# Substitutions in a minibinder against a pyridoxamine 5'-phosphate oxidase family protein

The binder covers the C-terminal strands of its target and the short loop between them, a surface that combines exposed backbone, leucine and tyrosine side chains, and several glutamates. The target is a pyridoxamine 5'-phosphate oxidase family protein from Desulfovibrionaceae, and the binder is a 74-residue miniprotein. All structures and binding outcomes described here are computed predictions, not measurements.

Target sequence: MNERMRALADDKDICALATLSPSGPHQSLMAYVRDPETDSFILFTEEQTTKWANIERNPNLCLLIDSREEDLPERRDRARALTIKARHETPTEAETIRLRQLFLLRHPHMEAFLDRPGARMIRAVPRSYLLLTGLEQAEYEEV

Starting binder sequence: RPKITVKAKLNEEEAKAFAKAVKKLKDIKVNLKGEDGNEEVTFELLDDNITQEEFEDLIEEIIKILEEVKKESQ

Backbone model:
């Protein structure tokens, strides 16, 4: 992940998450944090959600992080969009403890949600990055 | 002039084949940079009159060509 990709990923804290269902794609807005040790992306959902069932069936994911909240109509040629193709990998117990703390540093208001018995960590391990900066530049990186 | 930069795990032969295949797709300026096994290829469009949809479609075609070149080399 280059510096421009990392800057956008660390500046934002909500992404669009895409998962695969038998009937087609499923998409939702999700809070996230990037793990600087591994470049994995950490999200939380609940056991009984469509997205969790999708991930258990097919761990391939896609995250979209963009700058649209900063966009003015006259600035759309400068808009940034980072597409991350990733795969869910089950964290170890030690990873879960560390990554939960990391997530709560960024999202302290979500502690009660994370404490629910049905809470599930999504650990999205990147496979590729595509950063679009308006029509000026596209940067694609395989992991 | 719009640029598309691709950083991929390619050997020199794969990087040249990739660049050649993209040039067949579009009249485009190509710059190869990097070392064997970690190549960076930059494509610079010769014309800048491109829509967002056309730019995104081109990027997807380039990524598809990259995948095809890597598959054929294995």
């Amino acid at each position: 992940m280059n510096e421009r990709m990392r800057a956008l990923a660390d500046d934002k804290d909500i992404c669009a998450l895409a998962t695969l269902s038998p009937s087609g794609p499923h998409q939702s807005l999700m809070a996230y944090v990037r793990d600087p040790e591994t470049d994995s992306f950490i999200l939380f959902t609940e056991e009984q959600t469509t997205k969790w069932a999708n991930i258990e069936r097919n761990p391939n994911l896609c995250l979209l992080i963009d700058s649209r909240e900063e966009d003015l109509p006259e600035r759309r040629d400068r808009a940034r969009a980072l597409t991350i193709k990733a795969r869910h990998e089950t964290p170890t117990e030690a990873e879960t403890i560390r990554l939960r703390q990391l997530f709560l540093l960024r999202h302290p208001h979500m502690e009660a949600f994370l404490d629910r018995p049905g809470a599930r960590m999504i650990r999205a391990v990147p496979r590729s990055y595509l950063l679009l900066t308006g029509l000026e530049q596209a940067e694609y990186e395989e992991v | 002039r719009p640029k598309i930069t691709v950083k991929a795990k390619l050997n020199e032969e794969e990087a040249k084949a990739f660049a050649k295949a993209v040039k067949k797709l579009k009249d485009i300026k190509v710059n190869l940079k990097g070392e064997d096994g970690n190549e960076e290829v930059t494509f610079e469009l010769l014309d800048d009159n491109i829509t967002q949809e056309e730019f995104e479609d081109l990027i997807e075609e380039i990524i598809k060509i990259l995948e095809e070149v890597k598959k054929e080399s294995q």

In the starting model, the binder's first strand pairs with the target's last, with binder K3, T5 and K7 making backbone hydrogen bonds to target E136, A138, Y140 and E142. The binder's second helix lies alongside, covering target L130, L132, L135, A138 and Y140. Each round makes substitutions in the running best and is judged against it.

Round 1. Predicted binding after I50V and F55I is much weaker. Binder F55, on the second helix, rests against target L135, Q137 and A138, whereas I55 only grazes L135. In the preceding loop, V50 loses the faint contact that I50 has with L135. Both side chains shrink, which probably leaves this patch poorly filled, and the starting design remains the running best.

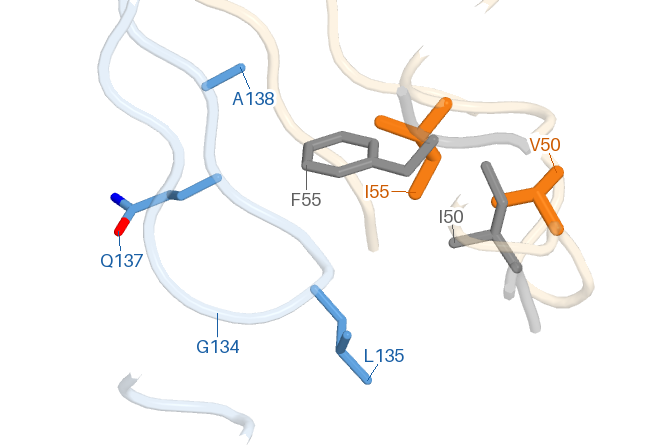
Binder substitutions F55I and I50V near target G134, L135, Q137 and A138, with old side chains in gray, new ones in orange and target residues in blue. Dashes in these pictures mark polar contacts in a single prediction; a bond that most other predictions lack is treated as absent in the text.

Round 2. With F55L and K70L in place, the binder is predicted to underperform the running best. Binder L55 still meets target L135 but no longer reaches Q137 or A138. Near the end of the helix, L70 cannot form the salt bridge that K70 makes to target E142, and binder A8 also loses contact with that glutamate. Either the missing ring or the missing charge could be responsible, and neither substitution is kept.

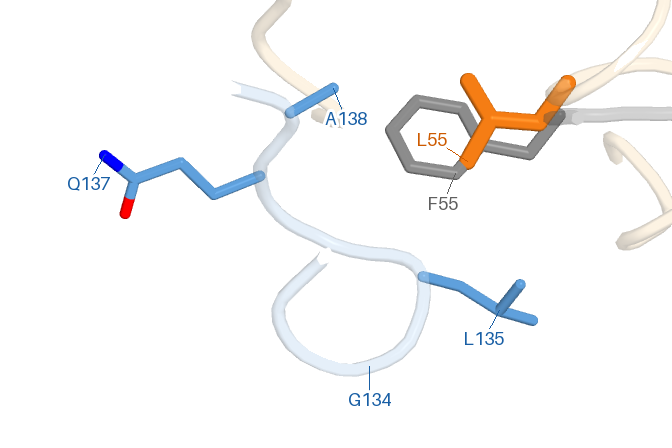
Binder substitution F55L with target G134, L135, Q137 and A138.

Round 3. The computed effect of V6Y and Q52Y on binding is strongly negative. In the running best, V6 on the binder's first strand lies against target Y140, and Q52 on its second helix against target L135. With tyrosines at these positions, the binder cannot be placed reliably on the target. Crowding is plausible, but there is no dependable structure to confirm it, and the pair is dropped.

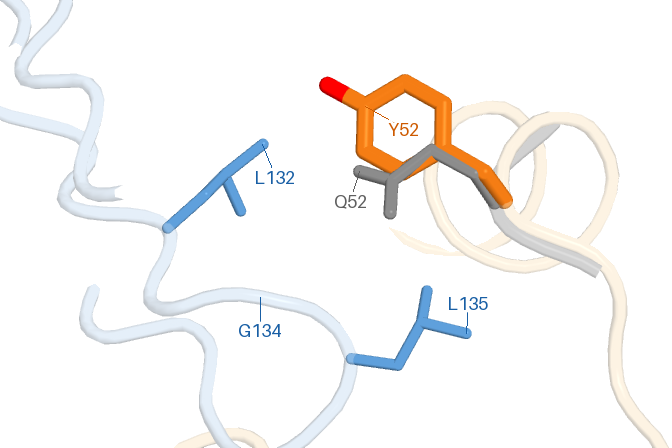
Binder substitution Q52Y with target L132, G134 and L135.

Round 4. The verdict on K3R, I4W, Q52V and I63V is greatly reduced predicted binding. Beforehand, binder strand residue K3 pairs with target E136 and A138, and I4 touches A138, while binder helix residues Q52 and I63 meet target L135 and Y140, respectively. The variant has no trustworthy bound arrangement, so the loss cannot be traced to any particular contact. The starting design stands.

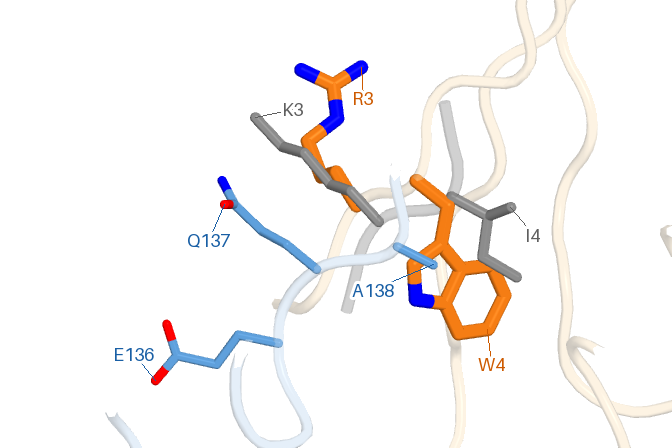
Binder substitutions K3R and I4W with target E136, Q137 and A138.

Round 5. Modelled binding after K3S, N31E, I59T and K64E is stronger. Binder S3 keeps the backbone hydrogen bonds to target E136 and A138, which do not require a lysine side chain. On the helix, T59 contacts target L130 and A138 as I59 does, and binder I63 now reaches L130 as well. Binder positions 31 and 64 make no lasting target contact before or after. The smaller threonine may let the helix settle against L130, although no substitution is isolated. All four are carried forward in the new running best.

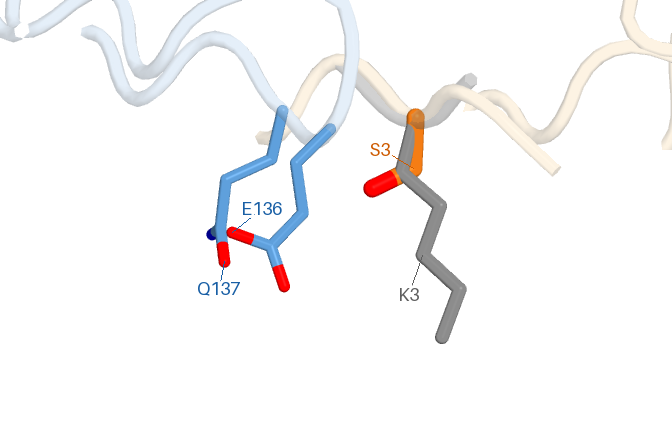
Binder substitution K3S with target E136 and Q137.

Round 6. With A17T and N38K in place, the binder roughly matches the running best in predicted binding. Position 17 lies on the binder's first helix and position 38 on its third strand, and neither engages the target steadily in either design. That is consistent with the neutral result, and the round 5 design is retained.

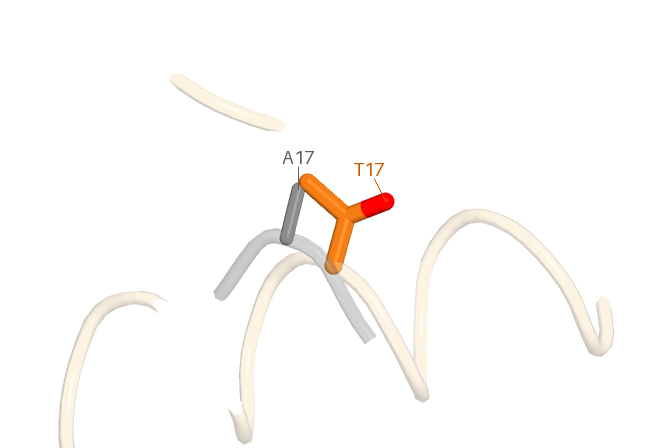
Binder substitution A17T, with no target residue near enough to be drawn.

Round 7. The predicted effect of K7M, K9V, I50M and L66H on binding is strongly negative. Binder M7 keeps its contact with target E141 and its backbone bond to Y140, and adds contact with E139, but loses the backbone bond to E142. The hydrogen bond from the backbone of binder loop residue 9 to E142 also disappears, as does the contact from binder A8. On the helix, H66 lies against target E142 where L66 covers Y140, while binder M50, like I50, only brushes target L135. The end of the strand pairing appears to fray, and the set is discarded.

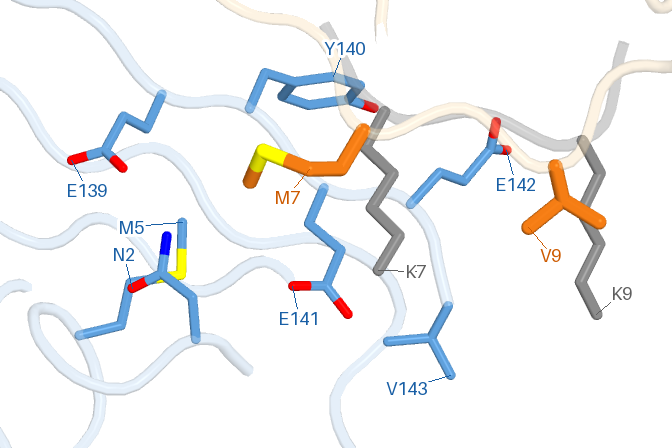
Binder substitutions K7M and K9V with target N2, M5 and E139 through V143.

Round 8. The verdict on S3R, I4W, Q52M and K70H is reduced binding in the model. Binder R3 and W4 preserve the existing strand contacts without finding new partners. M52 still touches target L135 but lacks the amide with which Q52, in the running best, hydrogen bonds to the backbone of target G134. H70 replaces the salt bridge to target E142 with a hydrogen bond and packing. Binder E56 also loses target L132, and binder T59 loses target A138, suggesting a less well seated helix. None of these substitutions is kept.

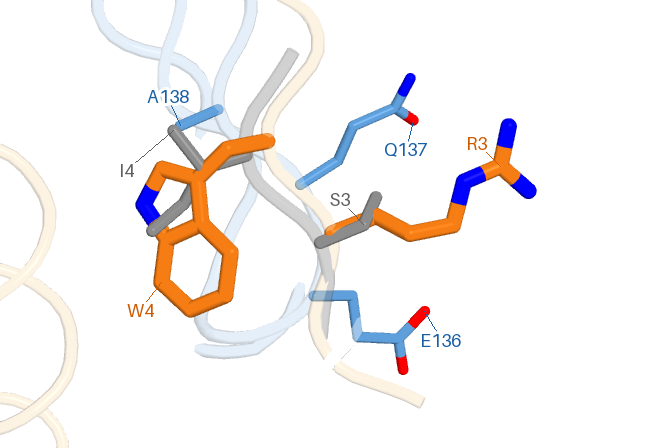
Binder substitutions S3R and I4W with target E136, Q137 and A138.

Round 9. Binding after Q52W and F55L is predicted to be much weaker. Binder W52 spreads over target L132, G134 and L135 but gives up the hydrogen bond to G134. Binder L55 retains only Q137 from the patch that F55 covers, and binder I63 loses target L130. Extra bulk at position 52 apparently does not compensate for these losses, and the running best is unchanged.

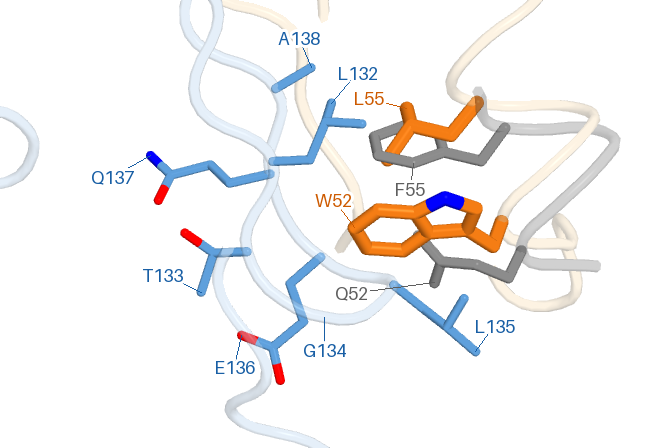
Binder substitutions Q52W and F55L with target L132 through A138.

Round 10. With K20D, D47N, Q52A and L66Y in place, the binder is expected to underperform the running best. Binder Y66 stays on target Y140 and adds packing and a hydrogen bond to E142. Binder P2 and F55 gain contact with target E136, and binder E67 hydrogen bonds to Y140. However, A52 keeps target L135 without the bond to G134, and target E142 loses its backbone bond to binder K7 and its contact with A8. Binder positions 20 and 47 remain off the interface. The lost bonds to the target backbone may outweigh the gains, and the set is not adopted.

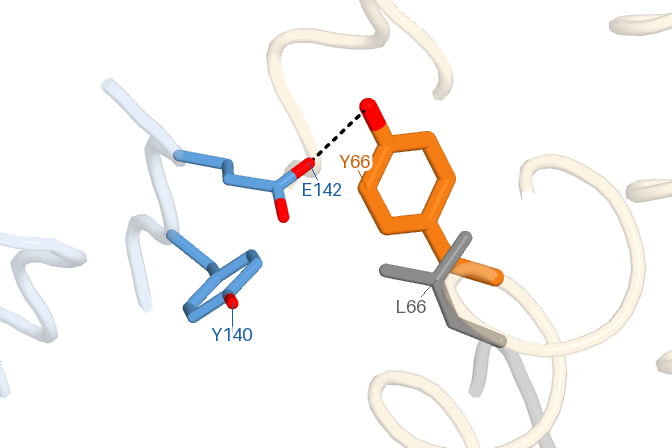
Binder substitution L66Y with target Y140 and E142.

Round 11. The modelled effect of A8R and I63K on binding is strongly negative. In the running best, binder A8 sits against target E142 at the end of the paired strand, and binder I63 covers target L130 and Y140. The variant yields no reliable complex and is dropped. Although positive charges might seem suited to this acidic region, a lysine on the hydrophobic patch is probably costly, and arginine may not fit the space that alanine occupies.

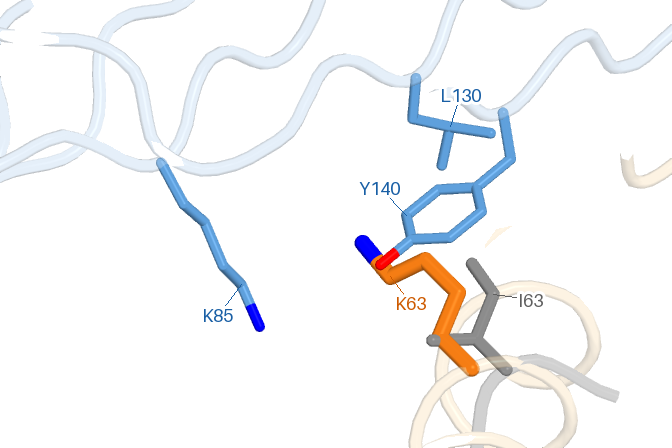
Binder substitution I63K with target K85, L130 and Y140.

Round 12. The verdict on T5A and A8I is sharply reduced computed binding. Binder A5 maintains the backbone bonds to target A138 and Y140, while I8 loses the contact that A8 makes with target E142. Alanine favors strands less than threonine does, and position 8 may tolerate little bulk, but the contacts alone do not explain so large a loss. Neither substitution is retained.

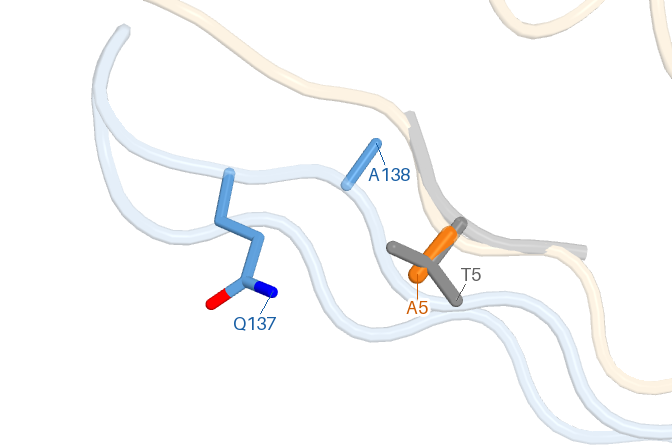
Binder substitution T5A with target Q137 and A138.

Round 13. Predicted binding after P2G and K7Y is weaker. Binder Y7 reproduces the backbone bonds of K7 to target Y140 and E142, along with its contact with E141. Near the binder's N terminus, P2 grazes target L135 and E136 and G2 grazes only E136, while binder F55 gains contact with E136. These small shifts offer no clear explanation, though a more flexible terminus or lost positive charge beside the target's glutamates could contribute. The pair is set aside.

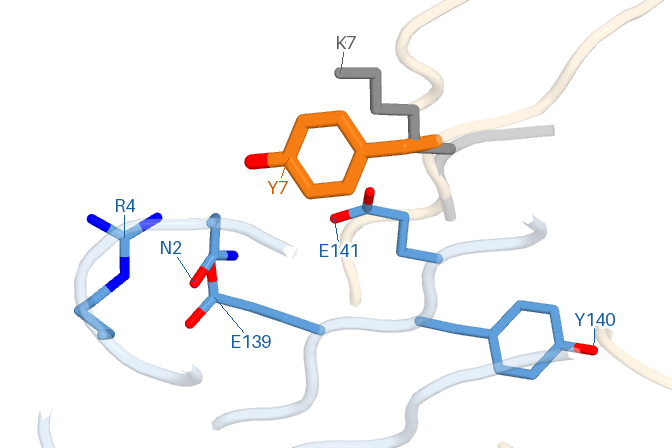
Binder substitution K7Y with target N2, R4, E139, Y140 and E141.

Round 14. With G34E and N38K in place, the binder is predicted to outperform the running best. Unlike N38, K38 on the binder's third strand engages the target, forming a salt bridge with E141 and a hydrogen bond to the backbone of E142. Position 34, on the binder's second strand, has no steady target contact as either residue. Because N38K makes no such contacts alongside A17T in round 6, E34 may help to position the lysine, perhaps by stiffening the strand. The pair is carried forward in the new running best.

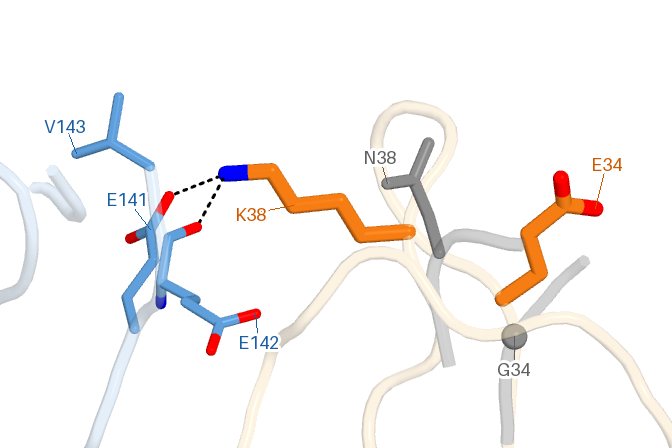
Binder substitutions N38K and G34E with target E141, E142 and V143.

Round 15. The computed effect of I50P and I62T on binding is strongly negative. Binder P50 skims target L135 much as I50 does, and helix position 62 has no steady target contact in either form. Binder P2 gains contact with target E136, but Q52 loses its hydrogen bond to target G134. The damage is probably indirect, with proline reshaping the loop before the helix or threonine weakening the binder's core. The round 14 design stands.

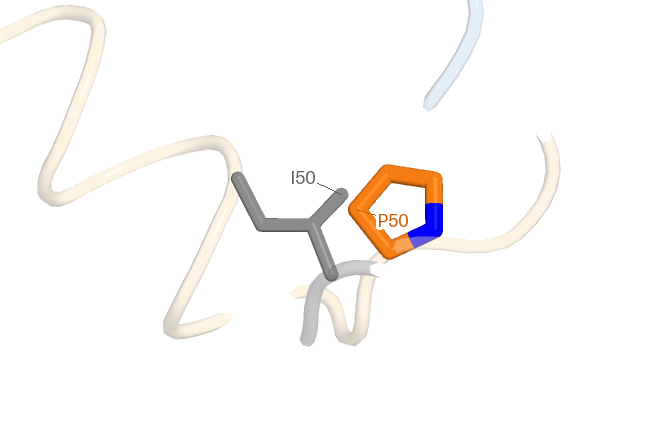
Binder substitution I50P, with no target residue near enough to be drawn.

Round 16. The verdict on S3Y and L66V is greatly reduced predicted binding. Binder Y3 keeps the backbone pairing and adds packing and a hydrogen bond to target Q137, and binder E67 gains a salt bridge to target K85. However, the shorter V66 leaves target Y140 and only brushes E142, and binder Q52 loses its bond to target G134. Uncovering Y140, together with valine's poor fit to helices, may outweigh the additions. The pair is not kept.

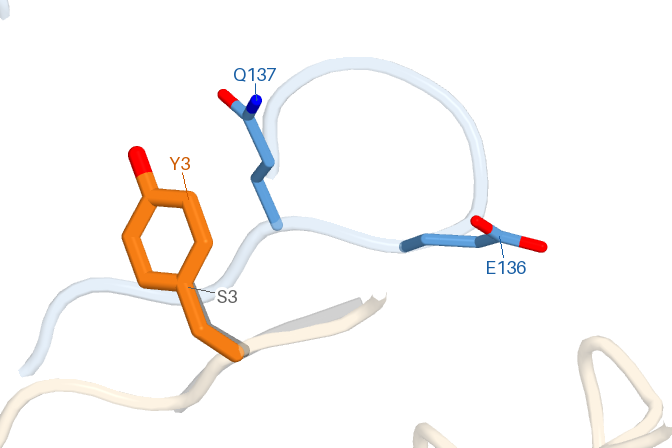
Binder substitution S3Y with target E136 and Q137.

The best design overall is that of round 14, which carries K3S, N31E, G34E, N38K, I59T and K64E. It is predicted to bind better than the starting design, and its interface is modelled with confidence.

Final binder sequence: RPSITVKAKLNEEEAKAFAKAVKKLKDIKVELKEEDGKEEVTFELLDDNITQEEFEDLTEEIIEILEEVKKESQ

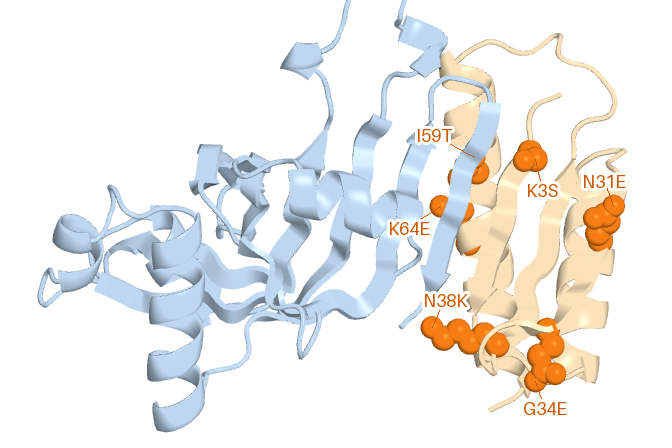
The whole final complex, with the target in pale blue, the binder in pale orange and side chains that differ from the start as orange spheres.

For this target, the predictions favor a binder strand, here positions 3 to 8, that pairs with the target backbone all the way from E136 to E142. Serine suffices at binder position 3, followed by strand-forming I4, T5 and V6, lysine at 7 and a small residue at 8. On the binder helix, they favor glutamine at 52 for the backbone of target G134, phenylalanine at 55 over L135, Q137 and A138, a compact residue such as threonine at 59, and aliphatic I63 and L66 over the patch formed by L130 and Y140. Binder lysines at 38 (accompanied by E34) and 70 complement target E141 and E142.

Because substitutions come in groups, these preferences remain inferences. The predictions disfavor designs that shrink binder F55, enlarge positions 4, 6 or 8, place a charge at 63, or disturb the loop and helix at I50 and I62. They also disfavor gaining side-chain contacts at the expense of hydrogen bonds to the target backbone.